The target is the C2 domain of Multiple C2 domain and transmembrane region protein 6 from Arabidopsis thaliana.

Target sequence: MNKLVVEIVDASDLMPKDGQGSASPFVEVEFDEQRQRTQTRFKDLNPQWNEKLVFNVGDLKRLNNKTVDVTVYDDRRDNQPGKFLGRVKIAGAVVPLSESESGVQRYPLDK

Starting antibody Fv, with heavy chain (HC) and light chain (LC) each numbered sequentially: VH: QITLKESGPTLVKPTQTLTLTCTFSGFSLDINYDNVSWIRQPPGKALEWLALIKSSDKKHNNPSLKSRLTVTKDTSKNQVVLTMTNMDPVDTATYYCARTDKMPSLDYWGQGTLVTVSS VL: DIQMTQSPSSLSTSVGDRVTITCRASQGVLNSLAWYQQKPGKAPKLLIYEASNLQSGVASRFSGSGSGTDFTFTISSLQPEDVATYFCQQRVYYPQTFGQGTKLEIK

Predicted structure:
């Protein structure tokens, strides 16, 4: 019934990790034993995704005690290991409870 | 080339603790997004997902076994260790470790090791 | 936990036949669904990821479709080497559960 909607808009100034002066980023989001990811933006250090990831929230109390774990990875091809580009953890307690209270927020990525 | 291999005892007595090591190459659990999962399969039965450990050291355990499972990693040795306490004959299975990459899939598997739990 | 139910549990058919196996999730899993082939005494092999994408090196006669709760795996023309057990797995929810398997044989 209750849903958490995480919209992944864009990122900027990502570190190149592919040895070719670029990276092909995607975003993985984990919330309450659930995971989803965006599509990959190939060779783009300033990617735009504009994707909504929707998660089940059973009890709103569980939202307050959980985190939204956002990780940006470099999508490596040809069996190359993937690369970590940055991470953000967002406390469930600060998540807006309605769409009208939501807004776009930019976060610096932690290593 | 990506490879994984399970090692550890093949015979364990009831109530003992099982420790299995997954040794892998061709990827790293340092700062990459790759993960290692543990899966088991009783003879002739379905696959059961046990646990996953990420490069970030985040862990997910099967809640039906949560108190019995511990997963750790040693990134300098390219190893992941599964510990499972209080083994019972129903835990007899082939144990696999496998890589999870950017796709939500297990794209490389070890050959598996059969662990028999009996007196 | 998300229950993954495969149909049929076993199937016996002829070389050249089209094979269809279904997998139903007890809750929506988007397209985060994989299909594996397992031959006796071997580890599973990934065939299809994200419901419909063919893994590199896998024959084009294998395909997958579906989203949400209902997924289909197809072998367009069965070959002798396709005798195996096939599993689906969802990867949205932890634990990332498998279906019970479908044993495929040639009659």
């Amino acid at each position: 019934m209750n849903k958490l909607v995480v919209e992944i808009v864009d990122a900027s100034d990502l570190m190149p990790k592919d040895g070719q002066g670029s990276a092909s980023p995607f975003v993985e989001v984990e919330f309450d034993e659930q995971r989803q990811r965006t599509q990959t933006r190939f060779k783009d250090l300033n990617p735009q995704w504009n994707e909504k990831l929707v998660f089940n929230v059973g009890d709103l109390k569980r939202l307050n005690n959980k985190t939204v774990d956002v990780t940006v990875y470099d999508d490596r091809r040809d069996n190359q290991p993937g690369k970590f580009l940055g991470r953000v953890k967002i406390a469930g307690a600060v998540v807006p409870l309605s769409e009208s209270e939501s807004g776009v927020q930019r976060y610096p990525l932690d290593k | 080339q990506i490879t994984l291999k399970e090692s550890g005892p093949t015979l364990v007595k009831p109530t003992q603790t099982l420790t299995l090591t997954c040794t892998f190459s061709g990827f790293s659990l340092d700062i990459n997004y790759d993960n290692v999962s543990w899966i088991r399969q009783p003879p002739g039965k379905a696959l059961e997902w046990l646990a996953l450990i990420k490069s970030s050291d985040k862990k997910h355990n099967n809640p039906s076994l949560k108190s019995r499972l511990t997963v750790t990693k040693d990134t300098s040795k390219n190893q992941v260790v599964l510990t499972m306490t209080n083994m019972d004959p129903v835990d007899t299975a082939t144990y696999y470790c496998a890589r999870t990459d950017k796709m939500p899939s297990l794209d490389y598997w070890g050959q598996g090791t059969l662990v028999t739990v009996s007196s | 936990d998300i229950q993954m139910t495969q149909s049929p549990s076993s199937l016996s058919t002829s070389v050249g036949d089209r094979v269809t196996i279904t997998c139903r999730a007890s809750q929506g899993v988007l397209n985060s669904l994989a299909w594996y082939q397992q031959k006796p005494g071997k580890a599973p092999k990934l065939l299809i990821y994200e419901a419909s994408n063919l893994q590199s090196g896998v024959a084009s006669r294998f395909s997958g479709s579906g989203s949400g709760t209902d997924f289909t795996f197809t072998i367009s023309s069965l070959q002798p080497e396709d005798v195996a057990t096939y599993f689906c797995q969802q990867r949205v929810y932890y634990p990332q559960t498998f279906g019970q398997g479908t044993k495929l044989e040639i009659k």

Nothing here is measured in an experiment; all structures and binding outcomes are computed predictions.

HC Y33 rests against target F26, Y73 and G82, while HC M103 grazes target R37. Will HC Y33N with HC M103T let the binder engage the target more strongly?

Result: No, less strongly, by prediction. The mutant has no reliable pose, so its contacts are unknown. Losing an aromatic ring beside the target's own rings is a plausible cost, but the swaps are not tested separately.

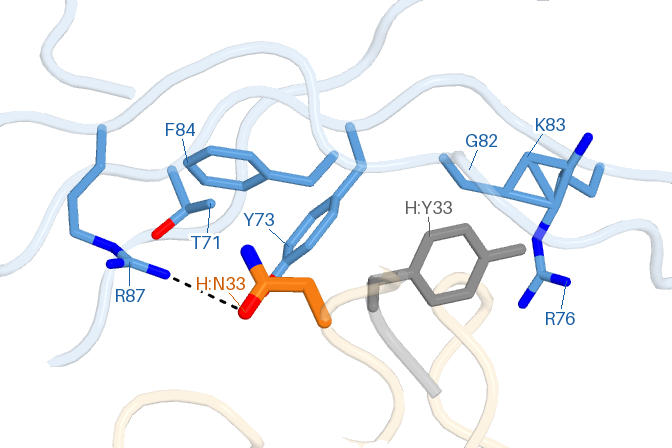
HC Y33N near target Y73, G82 and F84, with the old side chain in gray, the new one in orange and target residues in blue. These views use one predicted model apiece and draw its polar contacts as dashes; the discussion ignores those that don't recur across predictions.

HC M103, in CDR-H3, only brushes target R37. Does HC M103S rate as positive, negative or null for affinity?

Result: Positive, most likely, and this predicted gain makes it the working design. Serine also just brushes R37. Elsewhere, hydrogen bonds form from HC Y33 to the target G82 backbone and from LC Q27 to target N56, while HC K102 loses its bond to the target R76 backbone. A small polar residue may let the loop settle better.

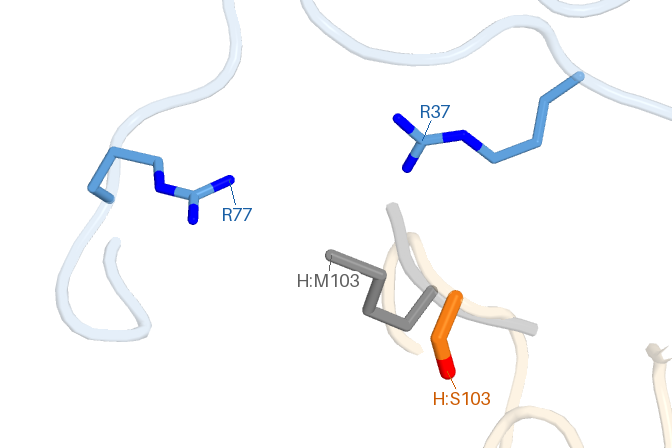
HC M103S beside target R37 and R77.

LC L30 lies against target Q36. LC Y94 nestles among target E30, E33 and R35, hydrogen-bonding to E30 and pairing backbones with E33. Is LC L30R with LC Y94F predicted to strengthen or weaken binding?

Result: Predicted to weaken it greatly. No dependable pose emerges. Phenylalanine lacks the hydroxyl for bonding to target E30, and arginine adds positive charge near target R35 and R37, so either swap could be responsible.

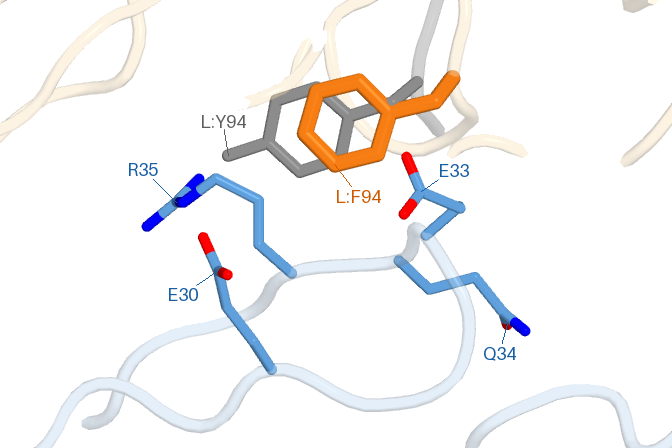
LC Y94F, overlaid on the earlier design's pose, with target E30, E33, Q34 and R35.

HC H60, in CDR-H2, hydrogen-bonds to target E30 and E33. Will HC H60K let the binder engage the target more strongly?

Result: No, far less strongly, the prediction says. The mutant cannot be placed on the target with confidence. Although lysine complements the glutamates in charge, it probably cannot reproduce the bonding geometry of the histidine ring.

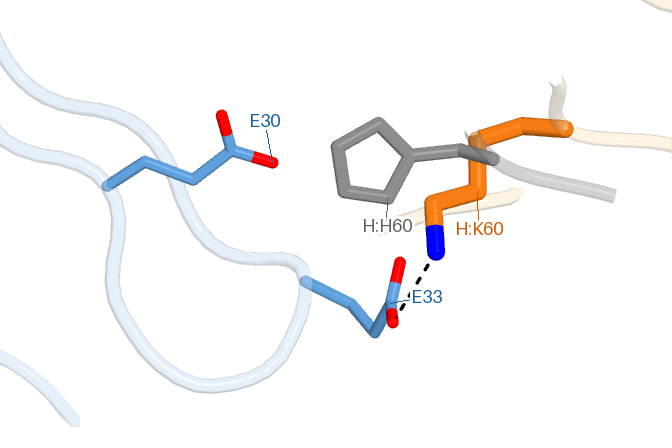
HC H60K beside target E30 and E33.

LC Q96, in CDR-L3, makes glancing contact with target R35. Is LC Q96F positive, negative or null for affinity?

Result: Positive, most likely, as modelled, so it joins HC M103S in the working design. Phenylalanine still hardly reaches R35, LC Y94 stops leaning on that arginine, and HC Y33 loses its bond to the target G82 backbone. These contacts do not explain the gain.

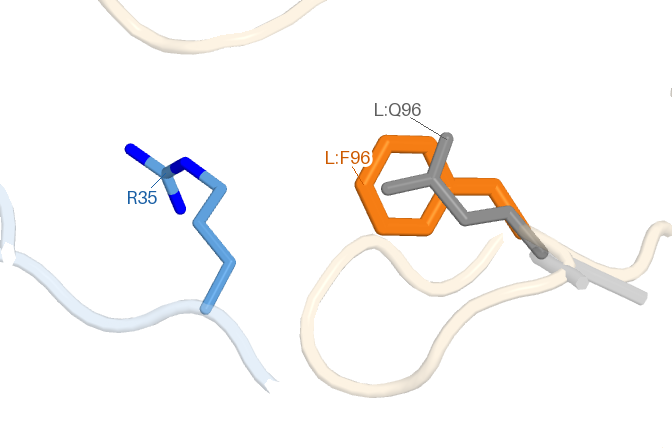
LC Q96F next to target R35.

HC I31 sits against target F84, and HC S56 skims target R87. Is HC I31V with HC S56N predicted to strengthen or weaken binding?

Result: Neither; predicted binding stays about the same, and the swaps are not kept. Valine only grazes target G82, K83 and F84, and asparagine skims R87. New backbone hydrogen bonds, from HC G26 to target N79 and from LC R91 to target R35, may offset the looser packing.

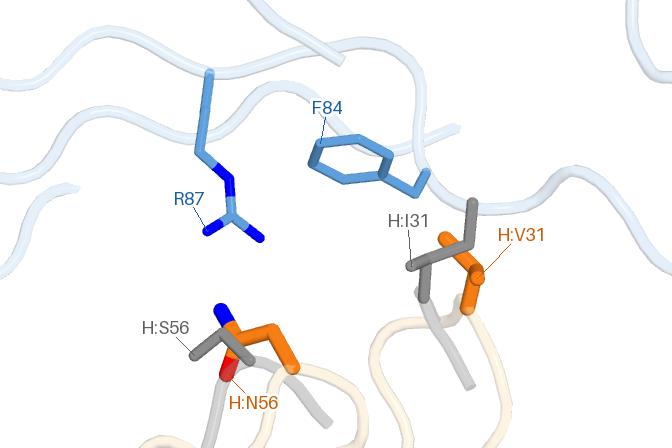
HC I31V and HC S56N with target F84 and R87.

HC K54, in CDR-H2, forms salt bridges with target E28 and E30. Will HC K54Y let the binder engage the target more strongly?

Result: No, it is expected to bind far less strongly. Tyrosine offers a hydrogen bond to E30 in place of those bridges, and HC K58 loses its bridge to target D69. This acidic patch appears to need a positive charge that a neutral ring cannot supply.

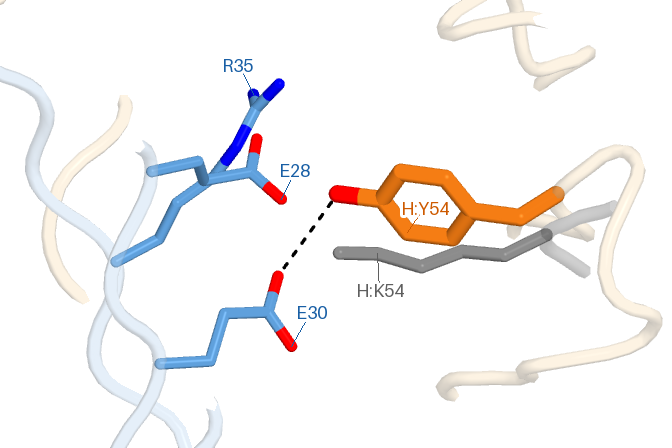
HC K54Y among target E28, E30 and R35.

HC K58 pairs its charge with target E30 and D69, whereas LC S32 has no lasting target contact. Does HC K58H with LC S32E rate as positive, negative or null for affinity?

Result: Null, most likely, by prediction, leaving the working design unchanged. Histidine scarcely reaches E30 and D69, but the new glutamate forms a salt bridge with target R35, which also bonds to the LC R91 backbone. A gain on the light chain may be cancelling a loss on the heavy chain.

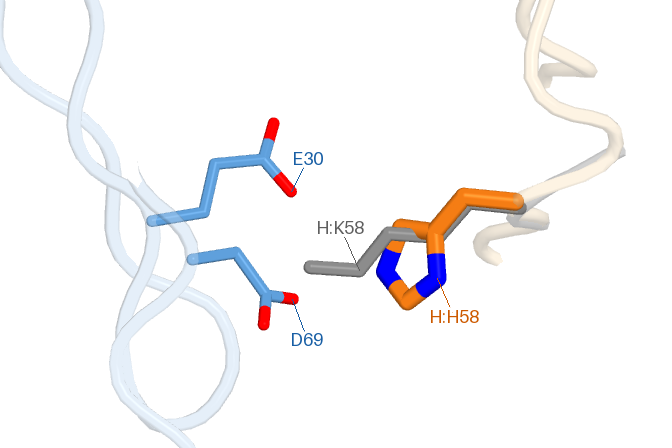
HC K58H beside target E30 and D69.

With LC Q96F in place, HC H60 still hydrogen-bonds to target E30 and E33. Is HC H60K in this setting predicted to strengthen or weaken binding?

Result: Predicted to weaken it sharply. Lysine forms a salt bridge with E33 but gives up E30. Target R35 gains a bond to the LC R91 backbone and packing from LC F96, yet these do not compensate. Spanning the glutamates seems to matter more than matching their charge.

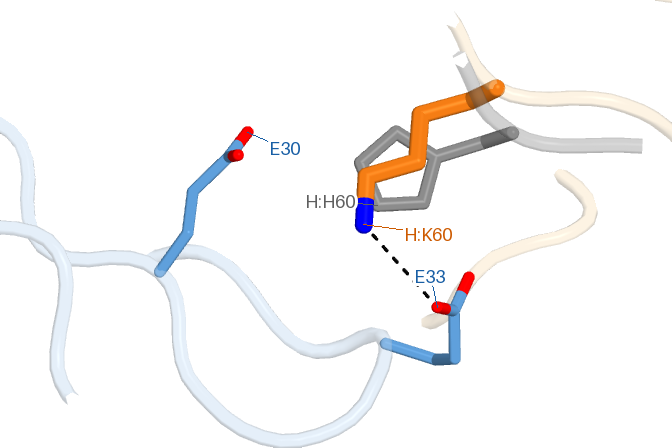
HC H60K with target E30 and E33.

LC Q27, in CDR-L1, now touches target N56 only lightly. Will LC Q27D let the binder engage the target more strongly?

Result: No, about as strongly, as computed, and glutamine stays. Aspartate makes the same faint contact, which suggests that this peripheral position tolerates a shorter, charged side chain.

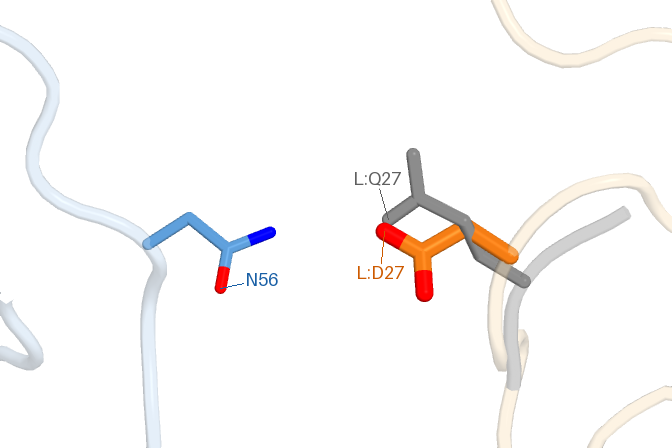
LC Q27D next to target N56.

LC Y94, in CDR-L3, lies against target E30 and E33, hydrogen-bonding to the former and pairing backbones with the latter. Is LC Y94R positive, negative or null for affinity?

Result: Negative, most likely, with a large predicted loss. Arginine forms salt bridges with E30 and E33 and keeps the backbone bond and packing at E33, but no longer lies against E30. The LC R91 backbone and LC F96 also engage target R35. The contacts look favorable and do not readily explain the loss; perhaps the tyrosine's rigid ring and hydroxyl fit in a way a flexible cation cannot.

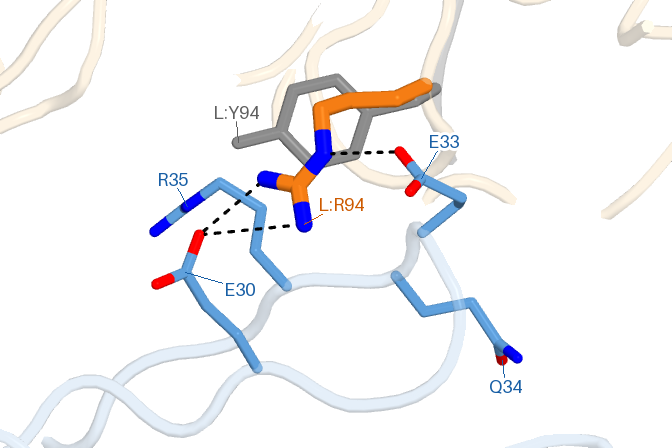
LC Y94R among target E30, E33, Q34 and R35.

LC Y49, a framework residue, just reaches target R77. Is LC Y49W predicted to strengthen or weaken binding?

Result: Neither; predicted binding is essentially unchanged, and tyrosine stays. Tryptophan makes no consistent target contact, while the LC R91 backbone bonds to target R35. The position probably lies too far out to contribute much.

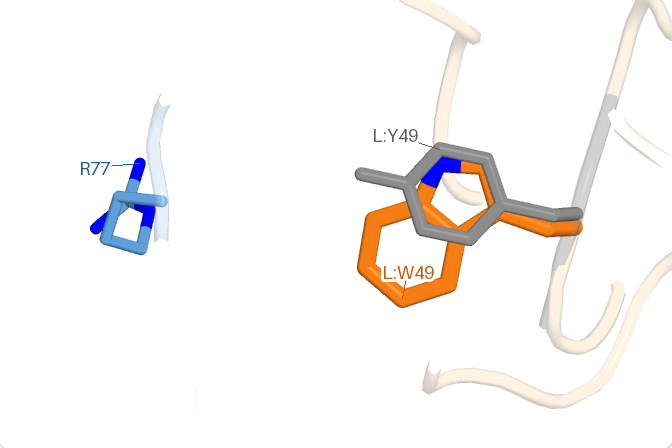
LC Y49W near target R77.

HC H60 links target E30 and E33 through hydrogen bonds. Will HC H60Q let the binder engage the target more strongly?

Result: No, far less strongly, according to the prediction. There is no trustworthy pose to inspect. Since neutral glutamine and charged lysine each fare poorly, the likely requirement is histidine's particular shape and placement of nitrogens.

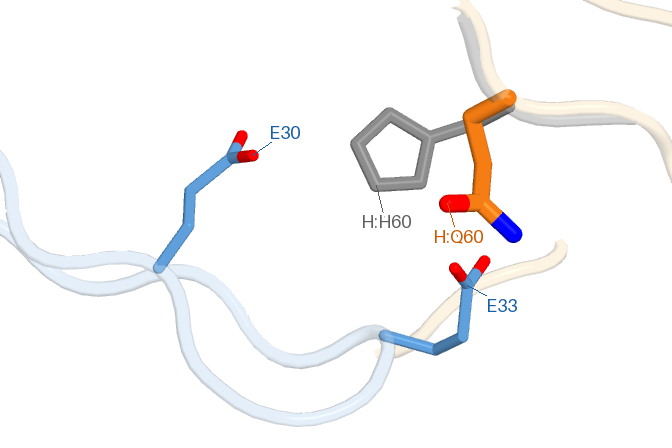
HC H60Q, overlaid on the earlier design's pose, with target E30 and E33.

LC V92, in CDR-L3, makes a backbone-to-backbone hydrogen bond with target R35. Does LC V92Y rate as positive, negative or null for affinity?

Result: Negative, most likely, and by a wide computed margin. Tyrosine keeps that bond, lies against target R35 and Q36, and hydrogen-bonds to Q36, while LC F96 closes in on R35. The added contacts leave the loss unexplained, though a bulky ring might strain the loop against the target strand.

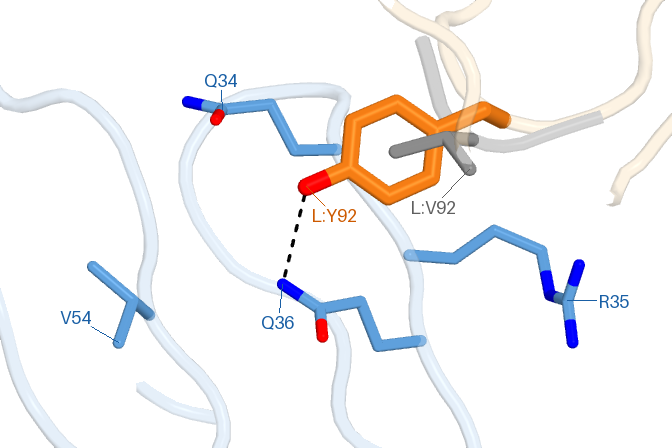
LC V92Y beside target Q34, R35, Q36 and V54.

LC L30 rests on target Q36, and LC R91 makes marginal contact with target R35. Is LC L30V with LC R91S predicted to strengthen or weaken binding?

Result: Predicted to strengthen it, and both swaps enter the working design. Valine only brushes Q36, the serine backbone hydrogen-bonds to R35, and LC Y94 again leans on R35. That backbone bond also appears in unimproved mutants retaining LC R91, so it is unlikely to be the whole reason. Removing bulk and positive charge near R35 may help, but neither swap can be credited alone.

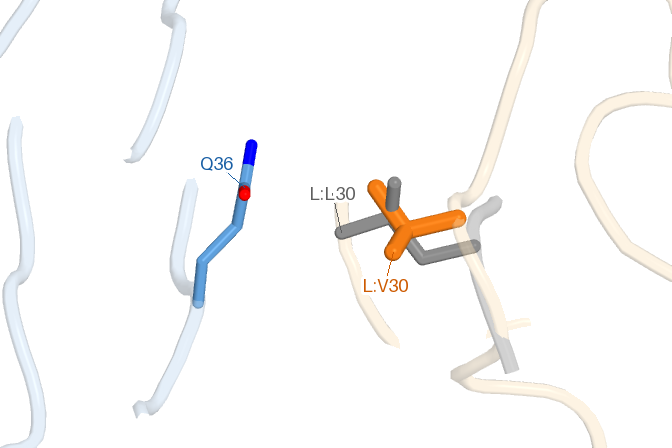
LC L30V next to target Q36.

HC I31 lies against target F84, and LC V92 pairs backbones with target R35. Will HC I31N with LC V92Y let the binder engage the target more strongly?

Result: No, less strongly, as modelled. Asparagine stays against F84 and adds a backbone bond to it. Tyrosine keeps the R35 bond, rests on target Q36, and hydrogen-bonds to Q36 and the target V54 backbone. However, HC K102, LC Q27 and LC S91 lose their hydrogen bonds to target R37, N56 and R35, respectively. Tyrosine is the likelier cause, given its earlier result alone, though asparagine may contribute.

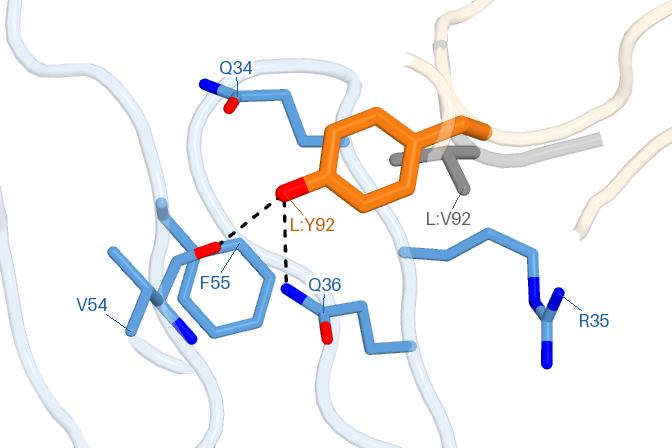
LC V92Y with target Q34, R35, Q36, V54 and F55.

Which design ranks best overall? It carries HC M103S with LC L30V, R91S and Q96F, has a confidently modelled interface, and is predicted to bind far better than the start.

Its sequence: VH: QITLKESGPTLVKPTQTLTLTCTFSGFSLDINYDNVSWIRQPPGKALEWLALIKSSDKKHNNPSLKSRLTVTKDTSKNQVVLTMTNMDPVDTATYYCARTDKSPSLDYWGQGTLVTVSS VL: DIQMTQSPSSLSTSVGDRVTITCRASQGVVNSLAWYQQKPGKAPKLLIYEASNLQSGVASRFSGSGSGTDFTFTISSLQPEDVATYFCQQSVYYPFTFGQGTKLEIK

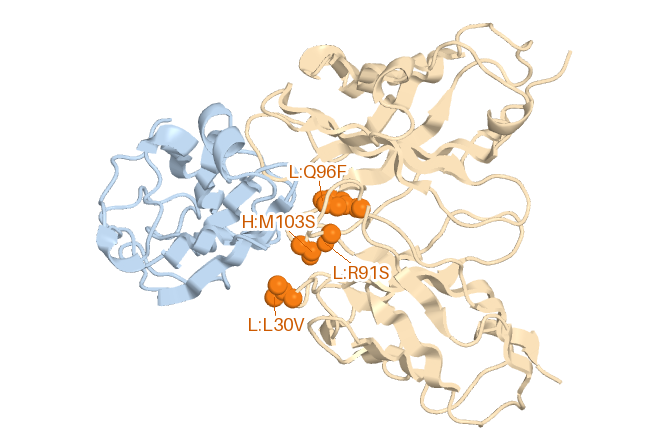
The whole final complex, with the target in pale blue, the binder in pale orange and side chains that differ from the start as orange spheres.

What does this target want from a binder? The predictions favor a precise match to its acidic patch of E28, E30, E33 and D69: lysine at HC 54, histidine at HC 60 and tyrosine at LC 94. HC K58 supports them, although its replacement is tolerated alongside LC S32E.

Along the target strand from Q34 to R37, the favored design uses backbone hydrogen bonds from HC K102, HC S103, LC S91 and LC V92, with packing from HC P104 and LC Y93. Compact side chains are preferred at HC 103 and LC 92, and jointly at LC 30 and 91, while LC 96 does better with phenylalanine than glutamine. Beyond the strand, aromatic HC Y33 covers target F26 and Y73, hydrophobic HC I31 meets target F84, and HC K102 forms a salt bridge with target D75.

The predictions argue against replacing HC K54 with a neutral ring, trading HC H60 or LC Y94 for a flexible cation merely because glutamates are near, and putting tyrosine at LC 92. On this surface, extra contacts alone do not mean stronger predicted binding.